Shaping a nanobody against a Ligilactobacillus protein

A tyrosine on a helix of the target, an FeS cluster biogenesis domain-containing protein from Ligilactobacillus, lies where the framework, CDR1 and CDR2 of our starting nanobody meet. All structures and binding effects described here are computed, and none is measured.

Target sequence: MELKITDEAQAKLRPYFEDHKAVVLLDFDDGVGYRPEEAISCTLNQEFRLLVVRKDSDYHEYNAKLSTILGDFYYKDYSKSFMDEEMTIAVNSYQQLTLKGKYRGELTPALNVLDLRTE

Starting nanobody: EVQLLESGGGEVQPGGSLRLSCAASGFIISKPVQSWYRQAPGKQREWVSTILISGIIVYAESVKGRFTISRDNAKNTLYLQMSSLRAEDTAVYYCAAYMRGFRADPPRPRGSKSYWGQGTLVTVKP

The predicted pose of the binder on its target:
């Protein structure tokens, strides 16, 4: 699998990768994984998001990685069934990050970044 | 305490079938994500199949069309029906459950808890 990041998206994400005490997770929001303490409804979003966590935190579920020009994105291995072999992180006209697959098209229209490093 | 116990492994001829079971014991407050993994001798552990909390089922490409994952909620048991078995399917098969952590006092909200069985050996004779 390959994850490309456009120049605009790289600019938005680079600060997180420059923090060598941080790990970036590509999280399929399925109720499993590193989550804040907020209550979770019975309805799962089942969409991708980015989580920025400390290297010393417990993210063992994210047991696979995608290497990119910025660095590694860790993901839950079974969530690859919702990805394409080629994907791109880009910026839309609203300045929001997006995730697109070459074959599936838009995987998430707003790729939210949750900065959880203070936990 | 949650415990997972696999069973149903054994020796089988190529083209044969086996059904693996993973019985869960202990209390589970939330629905888990449940998976099968396998590890052949001298190889890294390989993901096989998963049932998501939503009930959506996903398979690794190497087993799609030959393996079927299912769950009997009344028996709290996960199954892997394997058919058209090949020599490369020889491995120790593990079930795993990923559950959302409890809100306990004090809360421990980060990550889900993962549980693994001890494995069951499947040997497909050459």
């Amino acid at each position: 699998m390959e994850l490309k990041i456009t120049d605009e998206a790289q600019a938005k994400l680079r600060p997180y990768f420059e923090d060598h005490k941080a790990v970036v997770l590509l999280d399929f929001d399925d109720g499993v994984g590193y989550r804040p303490e907020e209550a979770i409804s019975c309805t799962l979003n089942q969409e991708f998001r980015l989580l920025v966590v400390r290297k010393d935190s417990d993210y063992h579920e994210y047991n696979a990685k995608l290497s990119t020009i910025l660095g590694d994105f860790y993901y839950k291995d079974y969530s690859k069934s919702f990805m394409d072999e080629e994907m791109t992180i880009a910026v839309n006209s609203y300045q929001q990050l997006t995730l697109k697959g070459k074959y599936r098209g838009e995987l998430t229209p707003a790729l939210n970044v949750l900065d959880l490093r203070t936990e | 305490e949650v415990q997972l116990l696999e069973s149903g492994g054994g020796e089988v001829q190529p083209g044969g079938s086996l059904r693996l079971s993973c019985a869960a014991s202990g209390f589970i407050i939330s629905k888990p994500v449940q998976s099968w993994y396998r590890q052949a001798p001298g190889k890294q552990r390989e993901w096989v199949s998963t049932i998501l909390i939503s009930g959506i089922i996903v398979y690794a490409e190497s087993v799609k069309g030959r393996f079927t994952i299912s769950r009997d909620n009344a028996k709290n048991t996960l199954y892997l029906q394997m058919s058209s078995l090949r020599a490369e399917d020889t491995a120790v098969y593990y079930c795993a459950a990923y559950m959302r952590g409890f809100r306990a006092d004090p809360p421990r909200p980060r990550g889900s808890k993962s549980y693994w069985g001890q494995g069951t050996l499947v040997t497909v004779k050459p």

Numbering runs sequentially along each chain and follows no antibody scheme. The tyrosine is target Y78, and binder V33, W47, T50 and L52 gather around it. Nearby, CDR2 covers target S81 and F82, while CDR3 reaches the loops carrying target V32, G33, H60 and E61. Each mutant is compared with the parent sequence, meaning the best design so far.

1. R110S+G111R changes neighboring CDR3 residues. R110 only grazes target Y34 and R35, and G111 is as loosely placed against target G33, Y34, D58 and E61. Relative to the parent sequence, the pair is predicted to favor complex formation, and both substitutions are kept. S110 makes little contact, but R111 lies against target Y34 and D58, hydrogen bonds to the D58 backbone and forms a salt bridge with E61. A positive charge beside these acidic residues probably helps, although the substitutions are not tested separately.

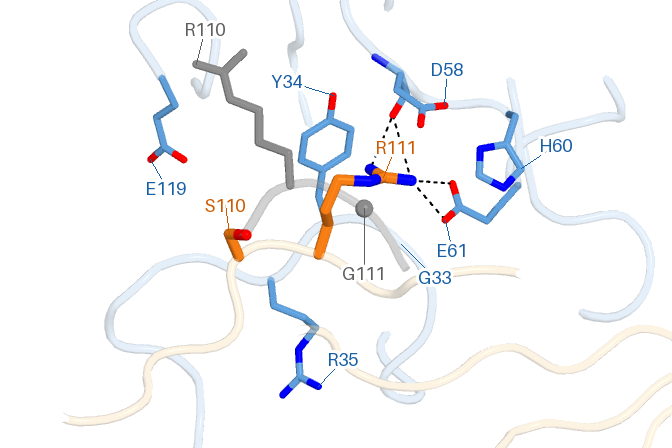
R110S+G111R near target Y34, R35, D58 and E61, with old side chains gray, new ones orange and target residues blue. Throughout, dashed lines are the polar contacts of just the one model drawn; the description keeps to bonds found in a majority of the models.

2. I53V+S110T shortens a CDR2 residue resting on target L44 and branches a CDR3 serine that skims target G33, Y34 and R35. This mutant versus the parent sequence: much weaker predicted binding. No reliable complex emerges, so contacts cannot tell us which substitution is responsible.

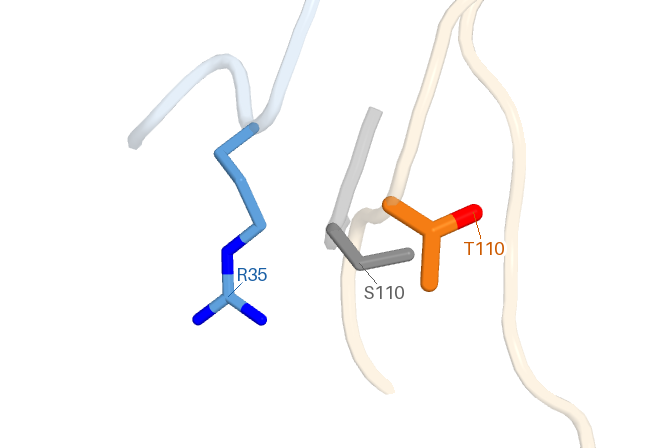
S110T beside target R35.

3. S54Y+S112Y replaces two serines with aromatic rings. In CDR2, S54 brushes target Q46. In CDR3, S112 fits against target V32 and hydrogen bonds to G33 and E61. Swap in the tyrosines and the nanobody ends up a far weaker binder in the model, with no dependable pose. Crowding at the closely fitted position 112 is a plausible cause.

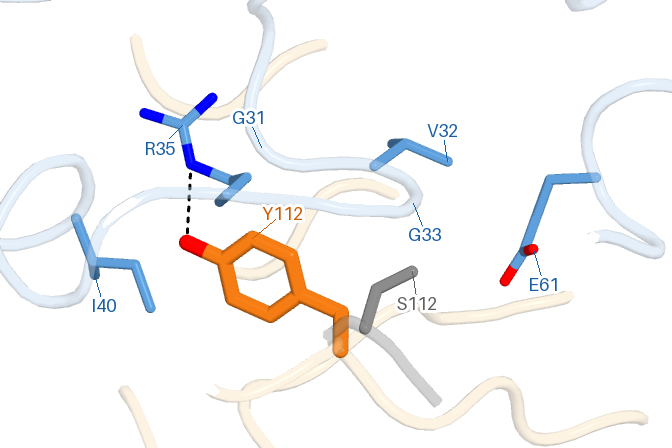
S112Y among target V32, G33, R35 and E61.

4. S54H+S114H alters the same light contact with target Q46, along with a CDR3 serine that hydrogen bonds to target H60. With these histidines, the binder is expected to hold the target less firmly. It docks differently, with H114 against target F28 and H54 lacking a steady partner. The larger rings may not fit the original arrangement.

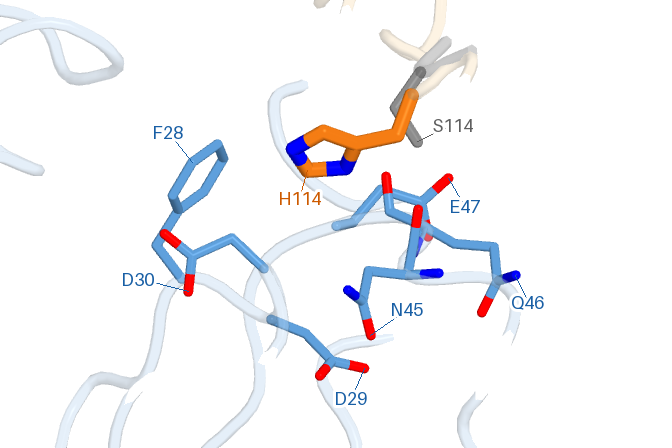
S114H near target F28, D30 and Q46, with the old binder laid onto the new pose.

5. P107S+K113I changes two CDR3 residues that have no lasting contact with the target. Relative to the parent sequence, the pair is predicted to strongly disfavor complex formation. The mutant cannot be placed with confidence, and contacts offer no explanation. Removing a proline and a charge might change how the loop folds.

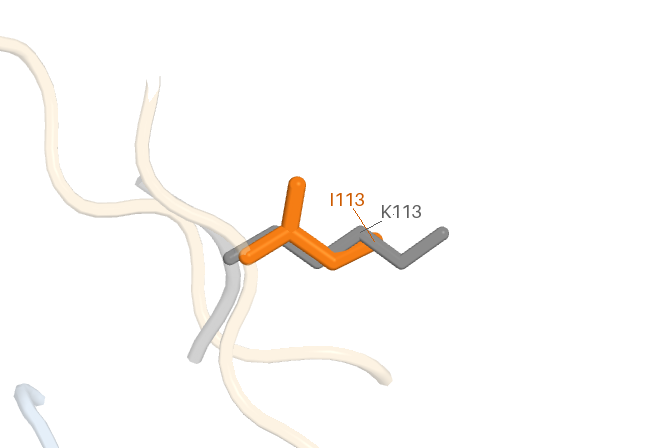
K113I, with the mutant laid onto the earlier pose and no target residue close enough to draw.

6. I53L+I56M+V58A reshapes CDR2, where I53 leans on target L44, I56 lightly meets target Q46 and F82, and V58 covers target S81 and F82. This mutant versus the parent sequence: much weaker computed binding. There is no trustworthy pose to inspect, though alanine may be too short to cover the target helix.

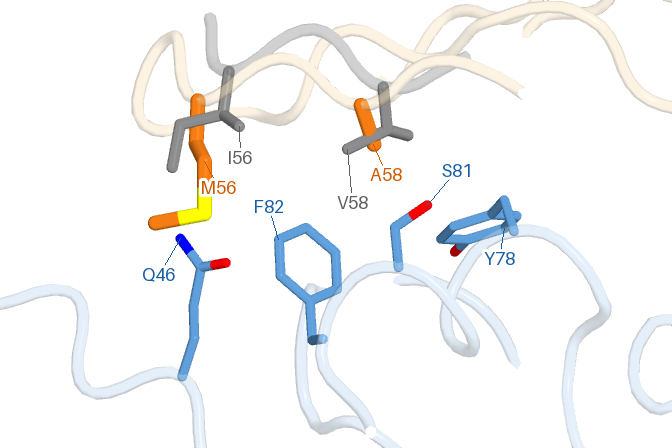
I56M+V58A near target Q46, Y78, S81 and F82.

7. I56Q+P109V changes two marginal contacts, I56 with target Q46 and F82, and CDR3 residue P109 with target R35. Swap in this pair and the nanobody ends up a stronger predicted binder, which becomes the parent sequence. Q56 hydrogen bonds to target Q46 and rests on F82, while V109 nestles among target Y34, R35, L116 and E119. Both the added amide and the fuller packing could contribute.

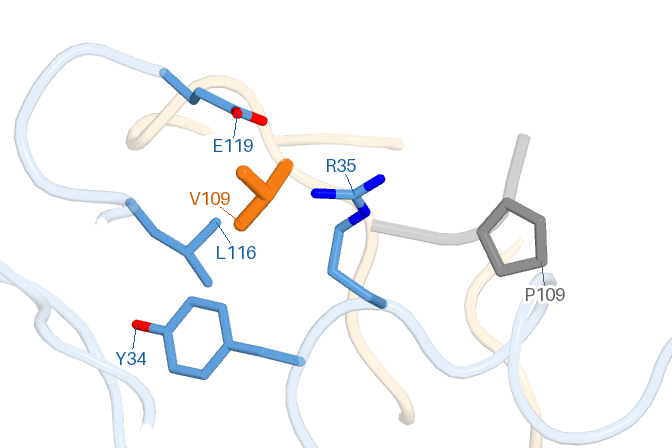
P109V among target Y34, R35, L116 and E119, with the old binder laid onto the new pose.

8. R100K+S112T makes two conservative CDR3 substitutions. R100 lies along target P36, E37 and I40, and S112 engages target V32, G33 and E61. With this pair, the modelled binder holds the target less firmly. K100 has no stable contact, and T112 keeps the bonds to target G33 but loses the one to E61. Either loss could matter, since even similar side chains differ in reach and bonding geometry.

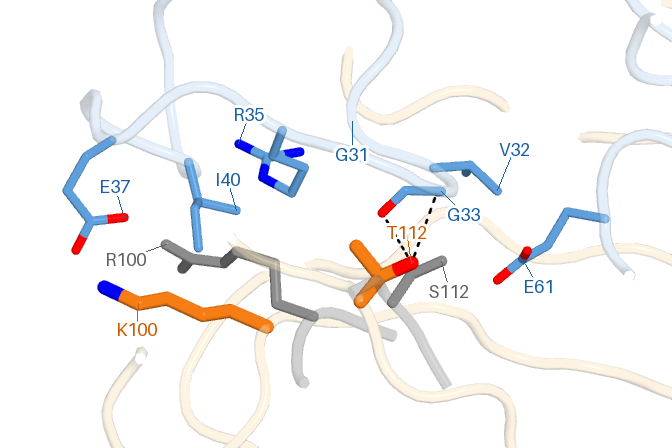
R100K+S112T near target V32, G33, E37, I40 and E61.

9. L52Q+R108H replaces a CDR2 leucine touching target D30 and F82 and a CDR3 arginine touching target E119. Relative to the parent sequence, the pair seems in the calculation to disfavor complex formation heavily. No convincing pose is found. A polar amide may be a poor replacement for leucine beside an aromatic ring, but H108 could share the blame.

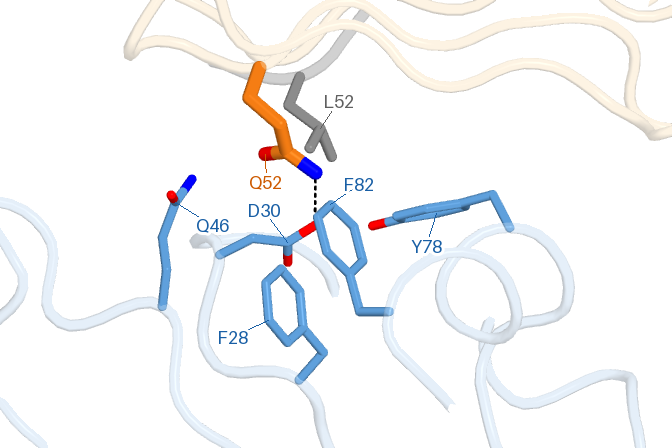
L52Q near target F28, D30, Y78 and F82.

10. S54G+V109W removes a hydroxyl now bonded to target Q46 and enlarges the valine that meets target Y34, R35, L116 and E119. This mutant versus the parent sequence: about equivalent in predicted binding, so neither substitution is kept. G54 loses contact, while W109 still meets target Y34 and L116. Position 109 apparently has room for a large ring, although opposing effects could be cancelling.

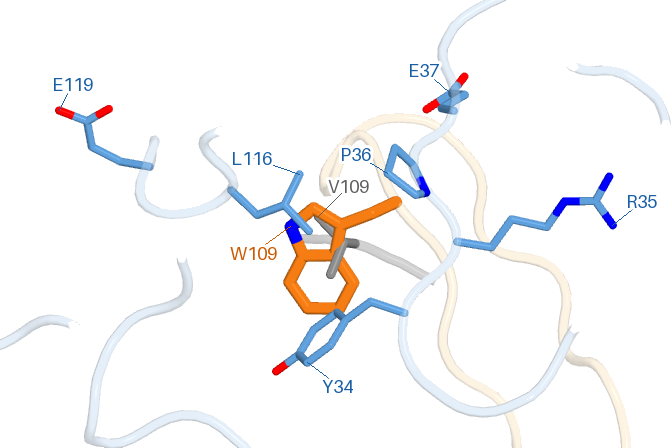
V109W beside target Y34, R35, L116 and E119.

11. S110N+S114R enlarges two CDR3 serines. S110 now shares a backbone hydrogen bond with target R35, and S114 bonds to target H60. Swap in the larger residues and the nanobody ends up a weaker binder by prediction. N110 retains its backbone bond, but R114 only skims target H60 and N63, and binder S112 loses its backbone pairing with target G33. New contacts elsewhere apparently fail to compensate.

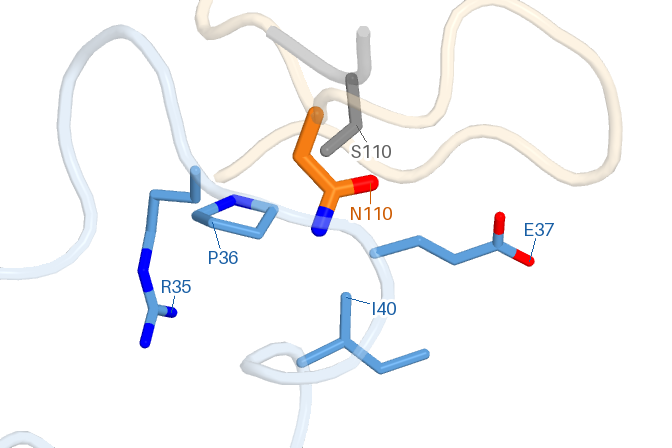
S110N near target R35, P36, E37 and I40.

12. L52I+V109L exchanges one aliphatic residue for another at position 52, against target D30 and F82, and at 109, against target Y34, R35, L116 and E119. With these substitutions, the binder is predicted to hold the target far less firmly. I52 meets target Y78 and F82, and L109 retains only target Y34 and E119. These modest shifts do not readily explain so large a drop. Because position 109 accepts tryptophan in mutant 10, branching near the backbone at 52 is a reasonable suspect.

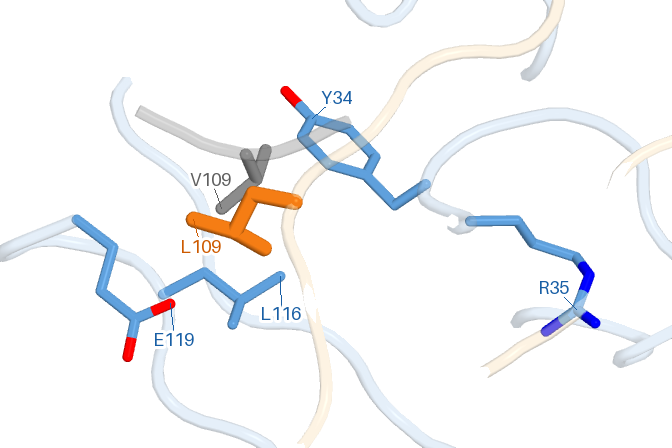
V109L among target Y34, R35, L116 and E119.

13. G101S+V109P+S110R changes a CDR3 glycine with no steady partner and restores the starting residues at 109, in the patch around target Y34, and 110, paired with the target R35 backbone. Relative to the parent sequence, this set is computed to strongly disfavor complex formation. S101 stays unengaged, and R110 keeps the backbone bond and reaches target L116. P109 bonds to target R35 through its backbone but gives up valine's packing, a likely part of the cost.

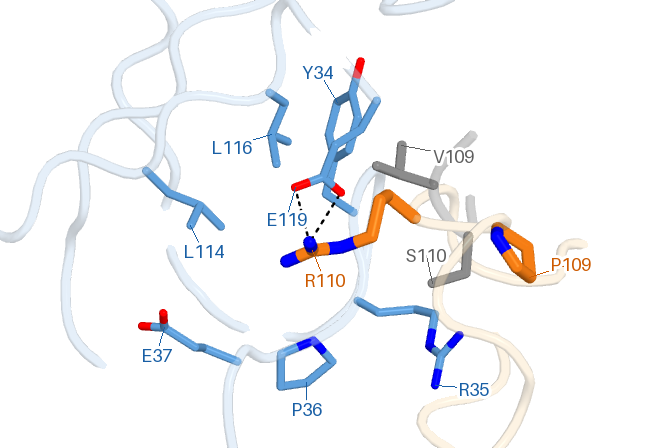
V109P+S110R near target Y34, R35, L116 and E119.

14. A104P+S114T changes a CDR3 alanine without lasting target contact and the serine bonded to target H60. This mutant versus the parent sequence: stronger predicted binding, and both substitutions carry forward. T114 keeps the hydrogen bond and adds packing against target H60. P104 remains unengaged, binder R108 gains a backbone bond with target E37, and some packing elsewhere is lost. Threonine's methyl group may improve the fit, and proline may stiffen the loop.

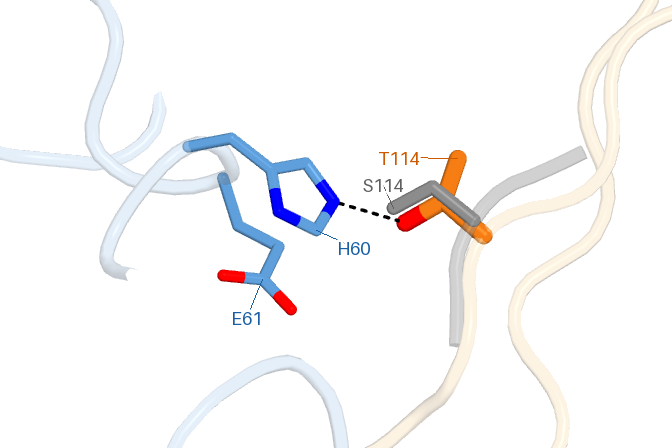
S114T beside target H60 and E61.

15. R100G+R111W removes two CDR3 charges. R100 lies against target R35, a like charge, while R111 contacts target Y34 and forms salt bridges with D58 and E61. Swap in this pair and the nanobody is expected to end up a much weaker binder, with no reliable pose. Losing the salt bridges plausibly outweighs any relief from repulsion, though glycine may also loosen the loop.

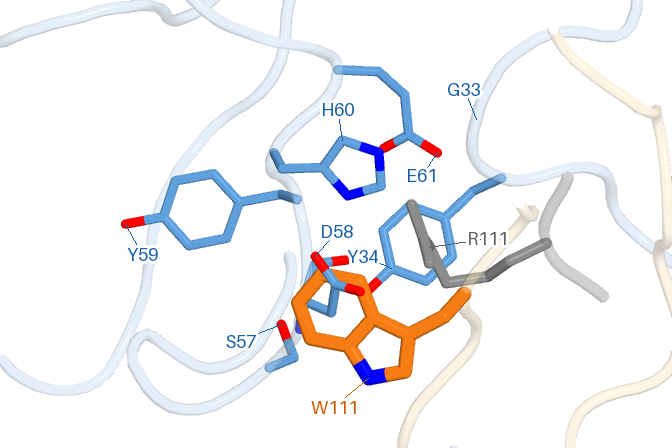
R111W near target Y34, D58 and E61, with the mutant laid onto the earlier pose.

16. I28T+I57T+P107S puts a hydroxyl into each CDR. Neither isoleucine has a steady target contact, and P107 only brushes target E37. With these substitutions, the binder is predicted to hold the target more firmly, and all are kept. The threonines stay unengaged and S107 grazes target E119, so direct contacts do not explain the gain. P107S also appears in mutant 5, which hints that K113I or the different parent sequence accounts for that loss.

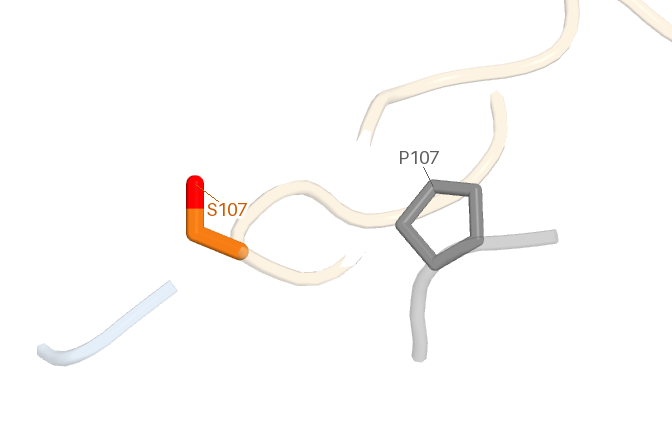
P107S, with the old binder laid onto the new pose and no target residue close enough to draw.

17. I53Y+Y98L adds a ring in CDR2, where I53 now just reaches target D30, and removes one in CDR3, where Y98 rests on target V32. Relative to the parent sequence, the pair is predicted to disfavor complex formation sharply. The pose is too uncertain to interpret, leaving both crowding at 53 and lost packing at 98 as possibilities.

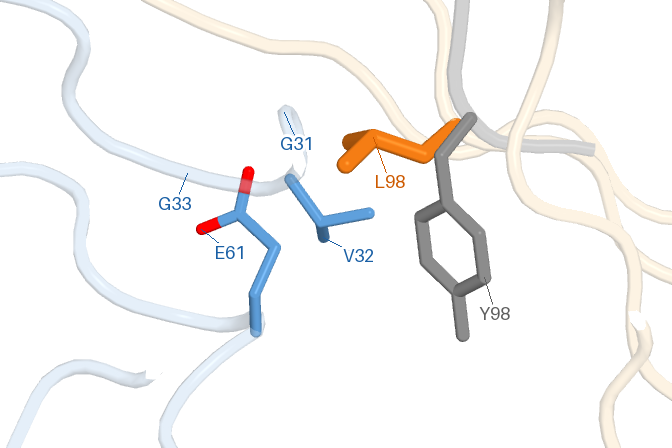
Y98L near target G31, V32, G33 and E61, with the mutant laid onto the earlier pose.

18. P32V+V58A replaces a CDR1 proline lacking steady contact and trims the valine over target S81 and F82. This mutant versus the parent sequence: weaker computed binding. Binder V32 finds no partner, and A58 only skims target S81. Binder L52 also loses its packing with target Y78, and binder Q56 with target F82. As in mutant 6, valine seems useful at 58, though V58A is never tested alone.

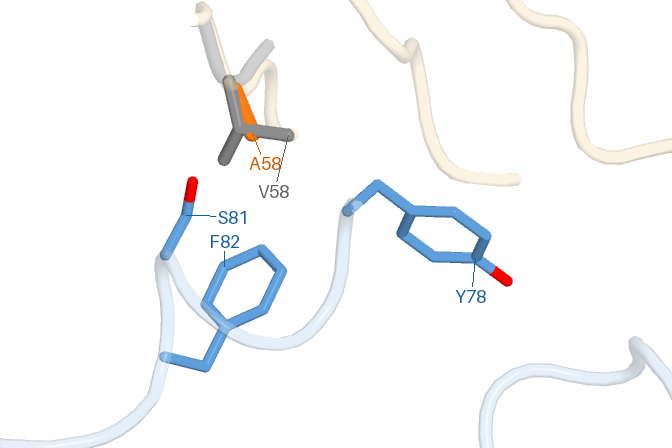
V58A beside target Y78, S81 and F82.

The best design overall is mutant 16, which carries I28T+I56Q+I57T+A104P+P107S+P109V+R110S+G111R+S114T. Its interface is modelled with confidence, and its predicted binding is far better than that of the starting nanobody.

Final sequence: EVQLLESGGGEVQPGGSLRLSCAASGFTISKPVQSWYRQAPGKQREWVSTILISGQTVYAESVKGRFTISRDNAKNTLYLQMSSLRAEDTAVYYCAAYMRGFRPDPSRVSRSKTYWGQGTLVTVKP

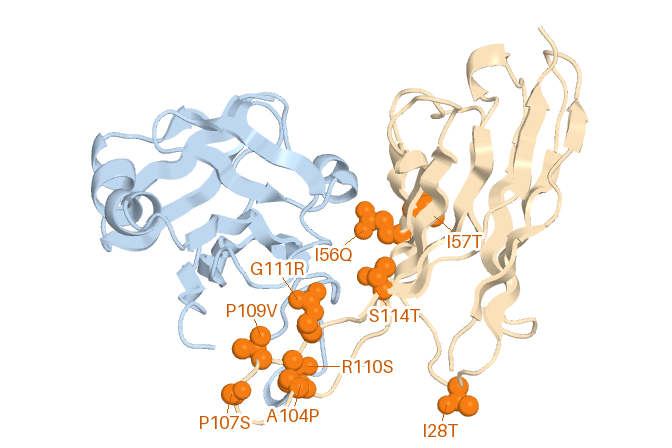
The whole final complex, with the target pale blue, the binder pale orange and side chains that differ from the start as orange spheres.

The predictions favor a binder that covers the target's aromatic helix and lays CDR3 along the neighboring loops. At the helix, binder W47, T50, L52 and V58 cover the patch around target Y78 and F82, with leucine preferred at 52, valine at 58 and glutamine alongside at 56. Binder Y37 hydrogen bonds to target D77, although it, like W47 and T50, is never varied.

In CDR3, the favored pattern is a hydrophobic residue such as valine at 109 against target Y34, and arginine at 111 facing target D58 and E61. Small serines at 110 and 112 pair their backbones with target R35 and G33. Threonine at 114 offers target H60 both a hydrogen bond and packing, and binder Y98 and R100 are best retained.

The predictions argue against enlarging 110 or 112, placing bulky residues at 114, removing the charge at 111, shortening 58, or replacing L52 or I53, even with close relatives. Since every mutant combines substitutions, each of these preferences remains an inference.